Nanobody mutations against an RHS repeat protein

Target, an RHS repeat protein from Pseudomonadota (possibly a single domain): MDDKYSYDDYYLSYSGARLPLNMVNRLTAEDIHNRNTFFGVNRDEDGRIVLIHKRVYGAIELSHSYSYDAAGRLAGAEIIGADEDGRRLEFGSDGSIISDEEFEPDG

Starting binder, a 120-residue nanobody: EVQLAESGGGLVEPGGSLRLSCAASGRTDDINDMGWGRQAPGKQRELVATITIAGYTDYVDSVKGRFTISRDNAKNTVYLQMNSLKPEDTAVYYCNADQLLRGGWPKNSWGQGTQVTVSS

Computed backbone of the complex, before any changes:
């Protein structure tokens, strides 16, 4: 890790196509030292994923940010790809997508 | 949907070599990273080699220097050259691909696997 981000957990990959991503093959911080590509994950106090970065040679190639409603259900997601394409999703209480908008990330 | 078809597995003596291939077909438009995982009996599946669309590679320590991953983006095909094989490499090897689907929805897919057995 060569920037200002600190992650709670590290993983090799994810499985499937659901959100929040199903992270698989957990890594230790020592494992990260010898890898060029990994996923870093941050969690809230309830253990729910709020941030996922795919790191490739120090760069962030994929970013997911998640928000949750009061019942702990996924309420929103922001997905930013390597080409700075942003998607902002909002979910209904039944898990359906109720809003799906493209945006340009602030940064 | 994307389909992943592995080939090249088999029985080989210690010190031997095998070359695995995996072709992606179907809806391949948004394939990004590809890779190979393996699962030995009684163990969890692990990714052992990955290659980004730009060609950056990564390996677990146990295969560095012995395995080489490569890809042909025009054919959506990934290869694993496995040299200096050891009995510990015995496993089912699975092709792996990730995609960023339309709508920004990420997807990670695995093939059905090809058996590699390293035995004298």

Residues are numbered sequentially along each chain, not by an antibody scheme. At the starting site, the binder's CDR3 lay against target Tyr14 to Ala17, with Trp105 and Pro106 reaching a hydrophobic patch around target Leu19. CDR2 met target Arg35 to Thr37 and Tyr57, and CDR1's Asp33 formed a salt bridge with target Lys54. Every structure and outcome here was computed, and none was measured. Each trial mutated the incumbent, the best design up to that point.

Trial 1. Mutating CDR3 proline 106 to arginine gave a poorer predicted binder. Proline had rested against target Tyr14, Leu19, Leu21 and His64, a largely nonpolar setting that probably suited a long, charged side chain badly. The variant could not be placed reliably and was dropped.

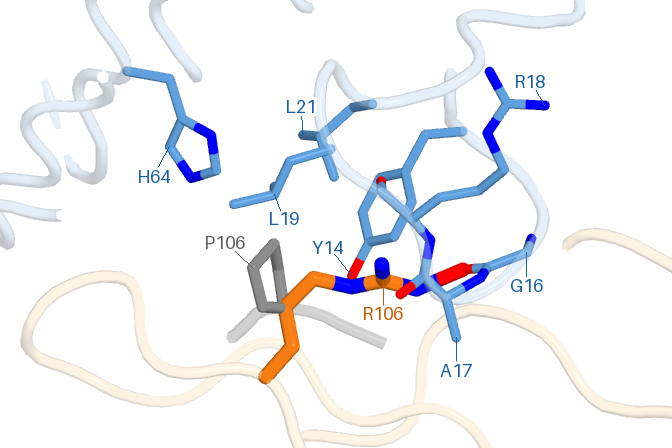
Proline 106 to arginine near target Tyr14, Leu19, Leu21 and His64, with the old side chain gray, the new one orange and target residues blue. Throughout, dashed lines are the polar contacts of just the one model drawn; a bond that most other predictions lack is treated as absent in the text.

Trial 2. Tyrosine 59 to tryptophan in CDR2, with glutamine 99 to asparagine in CDR3, was predicted to bind worse. The original residues only grazed target Arg35 and Tyr14, respectively. Such light contacts did not explain the variant's uncertain placement, and the starting design remained the incumbent.

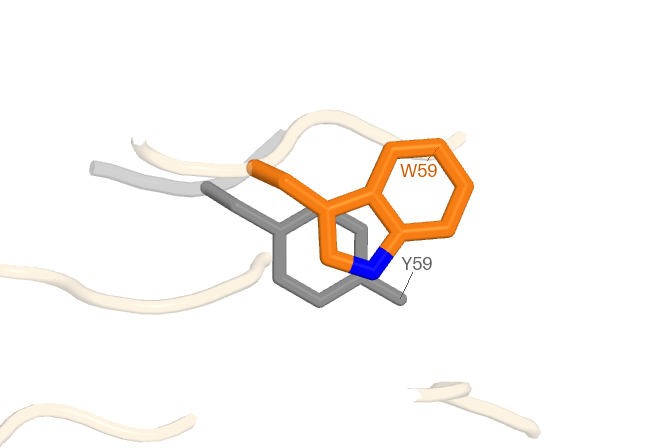
Tyrosine 59 to tryptophan, with no target residue near enough to draw.

Trial 3. With tyrosine 56 to isoleucine and threonine 57 to proline in CDR2, plus lysine 107 to glutamate in CDR3, the modelled interface improved. Ile56 kept the contact with target Tyr57 and added Val56, a natural partner for a branched hydrocarbon. Position 57's backbone hydrogen bond moved from target Tyr57 to Asn36. Glu107 still lay against target Ala17 and gained a backbone hydrogen bond to Tyr14, while binder Pro106 loosened its packing. All three mutations were kept, though their contributions could not be separated.

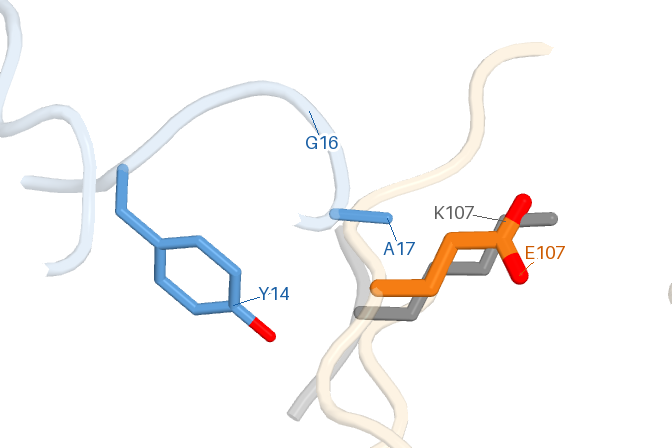
Lysine 107 to glutamate beside target Tyr14, Gly16 and Ala17.

Trial 4. CDR3 arginine 102 to glycine produced a better predicted binder. Arginine had formed a salt bridge with target Asp83, whereas glycine merely brushed target Arg87. The contacts did not account for the gain, although glycine may have let the loop settle more easily. This became the incumbent.

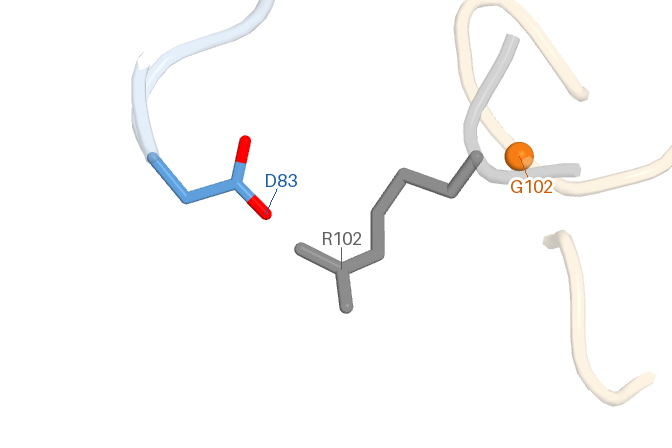
Arginine 102 to glycine near target Asp83.

Trial 5. Aspartate 29 to serine in CDR1, with proline 106 to valine in CDR3, was predicted to bind better. Position 29 had no lasting target contact before or after. Pro106 by now only skimmed the target, but valine nestled against its Tyr14, Leu21 and Leu62, making this the likelier, though unisolated, contributor. Hydrogen bonds appeared from binder Asn32 to target Glu61 and from the binder's Gly104 backbone to target His64, while binder Asp58 lost its salt bridge with target Arg35. Both mutations were carried forward.

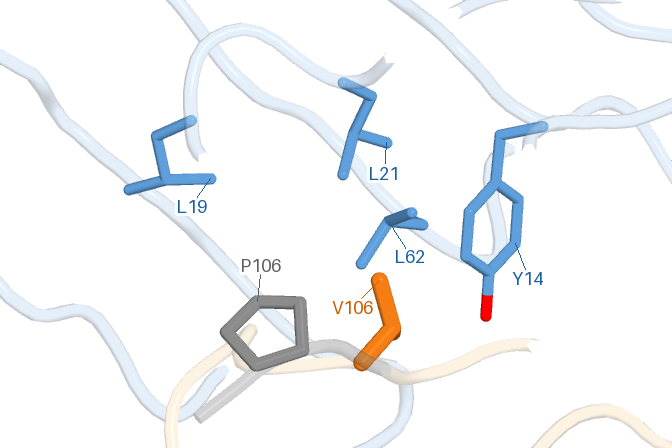
Proline 106 to valine among target Tyr14, Leu19, Leu21 and Leu62.

Trial 6. After leucine 100 to glycine and glycine 104 to asparagine, both in CDR3, the modelled interface deteriorated sharply. Leu100 had no persistent target contact, but Gly104's backbone had bonded to target His64, where an added side chain may not have fitted. No dependable pose emerged, and the pair was discarded.

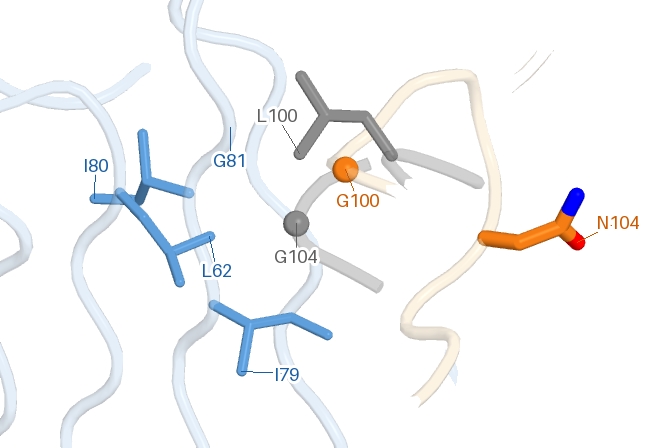
Glycine 104 to asparagine and leucine 100 to glycine, overlaid on the earlier pose with target Leu62, Ile79, Ile80 and Gly81.

Trial 7. Aspartate 33 to phenylalanine, aspartate 58 to histidine and glutamate 107 to tryptophan, one in each CDR, made a far poorer predicted binder. Asp33 had paired with target Lys54, Asp58 had hydrogen-bonded to target Asn36 and Thr37, and Glu107 had adjoined target Ala17. Rings in place of carboxylates plausibly disrupted the polar contacts, but the variant's position was unresolved. None was kept.

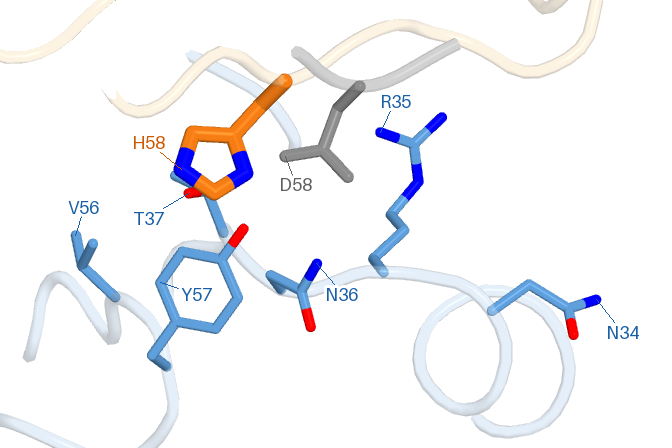
Aspartate 58 to histidine beside target Arg35, Asn36 and Thr37.

Trial 8. Three CDR3 mutations, aspartate 98 to methionine, glycine 104 to histidine and asparagine 108 to tryptophan, were together predicted to bind far worse. Methionine could not be expected to replace Asp98's hydrogen bond to target Tyr14. The others added bulk where Gly104 had met target His64 and Asn108 had followed target Tyr14 to Gly16. The variant found no convincing placement, and the incumbent stood.

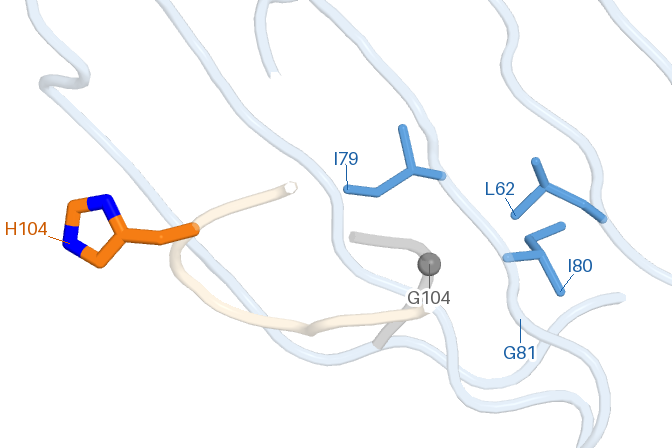
Glycine 104 to histidine, superimposed on the earlier pose near target Leu62, Ile79, Ile80 and Gly81.

Trial 9. With proline 57 to asparagine and aspartate 58 to tryptophan in CDR2, and valine 106 to methionine in CDR3, the modelled interface deteriorated greatly. Both CDR2 residues had hydrogen-bonded to target Asn36, and Val106 had sat against target Leu21 and Leu62. Losing the carboxylate or crowding either patch could have explained the lack of a settled pose. The set was rejected.

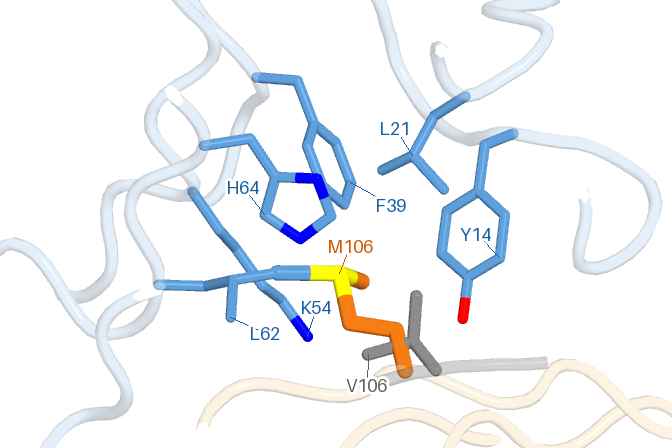
Valine 106 to methionine near target Tyr14, Leu21, Leu62 and His64.

Trial 10. Asparagine 32 to aspartate in CDR1, with threonine 52 to tyrosine in CDR2, yielded a much poorer predicted binder. Aspartate would have replaced a hydrogen-bond donor with a negative charge facing target Glu61. Tyrosine added a large ring where threonine had grazed target Thr37 and Val56. Either could have left the pose uncertain, and neither was retained.

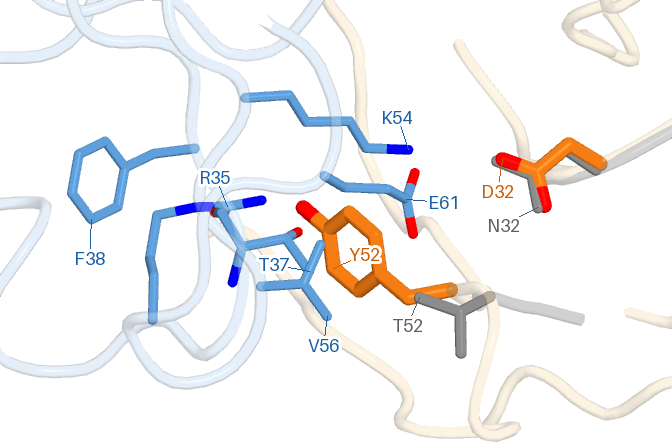
Threonine 52 to tyrosine and asparagine 32 to aspartate, overlaid on the earlier pose near target Thr37, Lys54, Val56 and Glu61.

Trial 11. Glycine 104 to asparagine alone was predicted to bind far worse. This CDR3 mutation was therefore enough to unsettle the pose without its partner from trial 6. The backbone's approach to target His64 probably depended on glycine's small size or unusual flexibility, and glycine stayed.

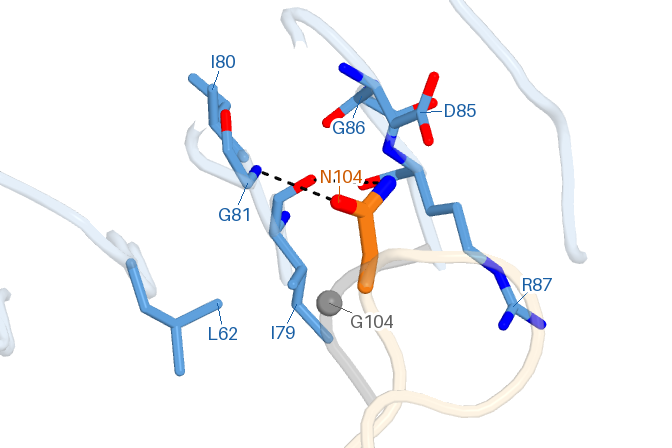
Glycine 104 to asparagine near target Leu62, Ile79, Gly81 and Arg87.

Trial 12. When CDR3 valine 106 was mutated to lysine, the modelled interface deteriorated. Lysine made a backbone hydrogen bond to target Tyr14 but gave up valine's packing against Tyr14, Leu21 and Leu62. Binder Gly104 also lost its bond to target His64. As with arginine, a long cation seemed ill suited to this nonpolar patch, and valine was retained.

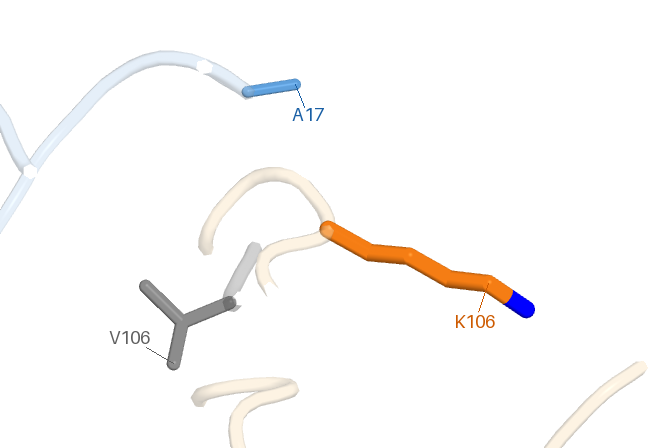
Valine 106 to lysine near target Ala17, with the old binder laid onto the new pose.

Trial 13. Isoleucine 56 to lysine in CDR2, with glycine 103 to tyrosine and valine 106 to proline in CDR3, was a far poorer predicted binder. Lys56 kept contact with target Tyr57 but not Asn36. Tyr103, despite its size, only brushed target Asp85 and Arg87, and proline made just glancing contacts where valine had packed. Binder Asn32 also lost its bond to target Glu61. Looser packing was a plausible cause, and the incumbent was unchanged.

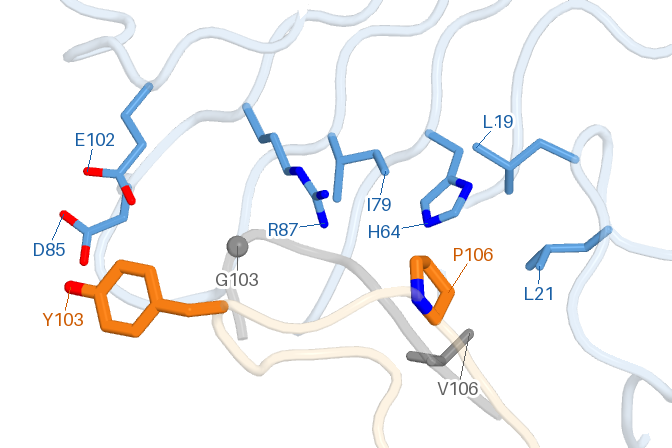
Valine 106 to proline and glycine 103 to tyrosine near target Leu19, Leu21, Asp85 and Arg87.

Trial 14. CDR3 aspartate 98 to serine was predicted to bind much worse. Aspartate had both touched and hydrogen-bonded to target Tyr14, and the shorter, uncharged serine probably could not do the same. With no trustworthy pose, the variant was set aside.

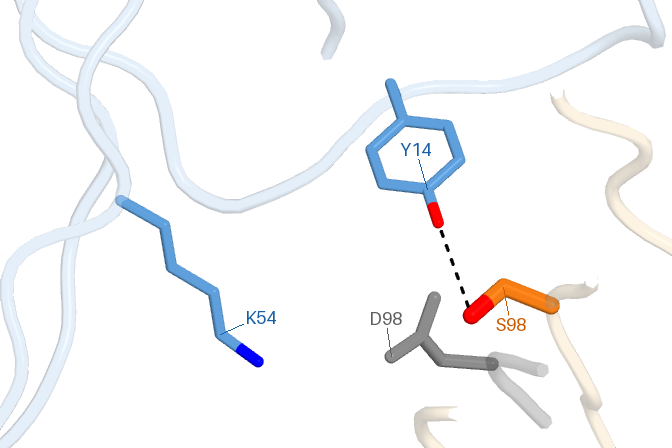
Aspartate 98 to serine near target Tyr14 and Lys54.

Trial 15. Mutating CDR1 asparagine 32 to glutamine made the modelled interface deteriorate severely, with no clear placement. Glutamine kept the amide but added a methylene, suggesting that the hydrogen bond to target Glu61 depended on reach as well as chemistry. Asparagine stayed.

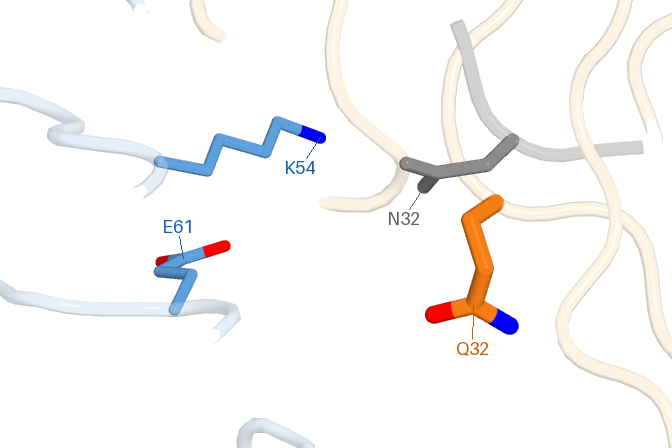
Asparagine 32 to glutamine near target Lys54 and Glu61.

Trial 16. Combining aspartate 98 to serine with glycine 104 to asparagine in CDR3 gave a far poorer predicted binder. The original residues had bonded to target Tyr14 and His64, respectively. Each mutation had been damaging alone, and together they again left the pose undefined. Neither was adopted.

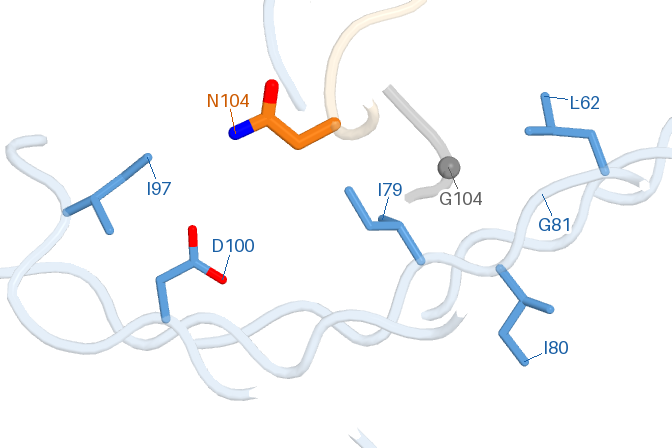
Glycine 104 to asparagine, placed on the earlier pose near target Leu62, Ile79, Gly81 and Ile97.

Trial 17. Aspartate 58 to glutamate in CDR2, with glutamate 107 to glycine and asparagine 108 to tryptophan in CDR3, was predicted to bind far worse. Glu58 formed a salt bridge with target Arg35 but lost the hydrogen bonds to Thr37. Gly107 gave up the bond to target Tyr14 and the packing on Ala17, while Trp108 preserved asparagine's contacts. The pose shifted, and the bonds to target Glu61 and His64 disappeared, losses that apparently outweighed the new contacts. The incumbent was retained.

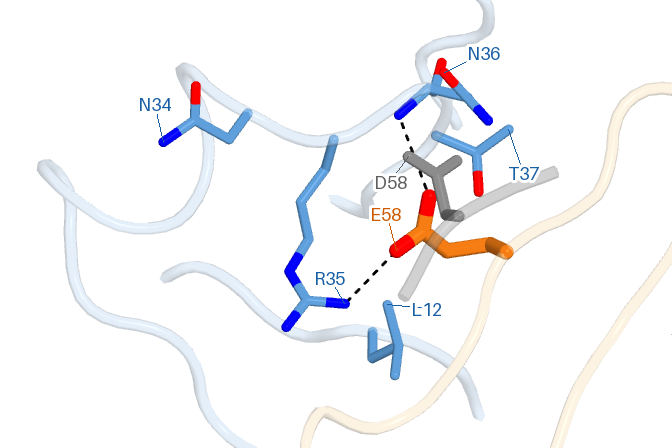
Aspartate 58 to glutamate near target Leu12, Arg35, Asn36 and Thr37.

The best design came from trial 5 and carried Ser29, Ile56, Pro57, Gly102, Val106 and Glu107. It was predicted to bind far better than the start, with moderate confidence in the modelled interface.

Final sequence: EVQLAESGGGLVEPGGSLRLSCAASGRTSDINDMGWGRQAPGKQRELVATITIAGIPDYVDSVKGRFTISRDNAKNTVYLQMNSLKPEDTAVYYCNADQLLGGGWVENSWGQGTQVTVSS

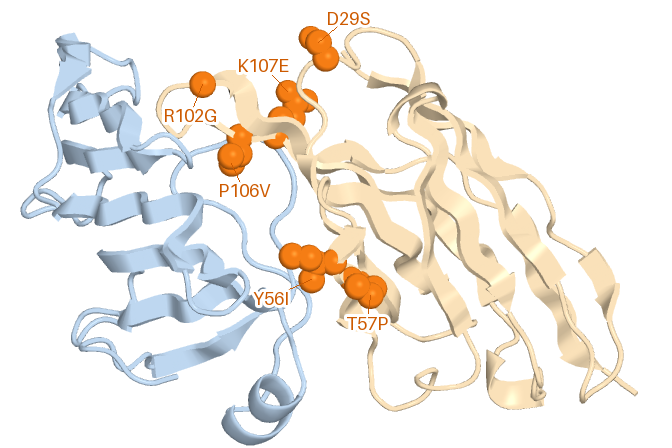
The final complex, with the target pale blue, the binder pale orange and side chains that differ from the start as orange spheres.

The predictions favored a CDR3 with compact, nonpolar Val106 against target Tyr14, Leu21 and Leu62, beside Trp105, which covered target Leu19, Ile79, Leu89 and Ile97 but was never varied. Single mutations supported glycine at 102 and 104, aspartate at 98 for target Tyr14, and asparagine at 32 for target Glu61. Other contacts were tested only in combination: Asp33 opposite target Lys54, Ile56, Pro57 and Asp58 along target Asn36, Thr37 and Tyr57, and Glu107 and Asn108 along target Tyr14 to Ala17. On these predictions, the things to avoid were long positive side chains at binder position 106, added bulk at 104, and even modest substitutions at 32 or 98.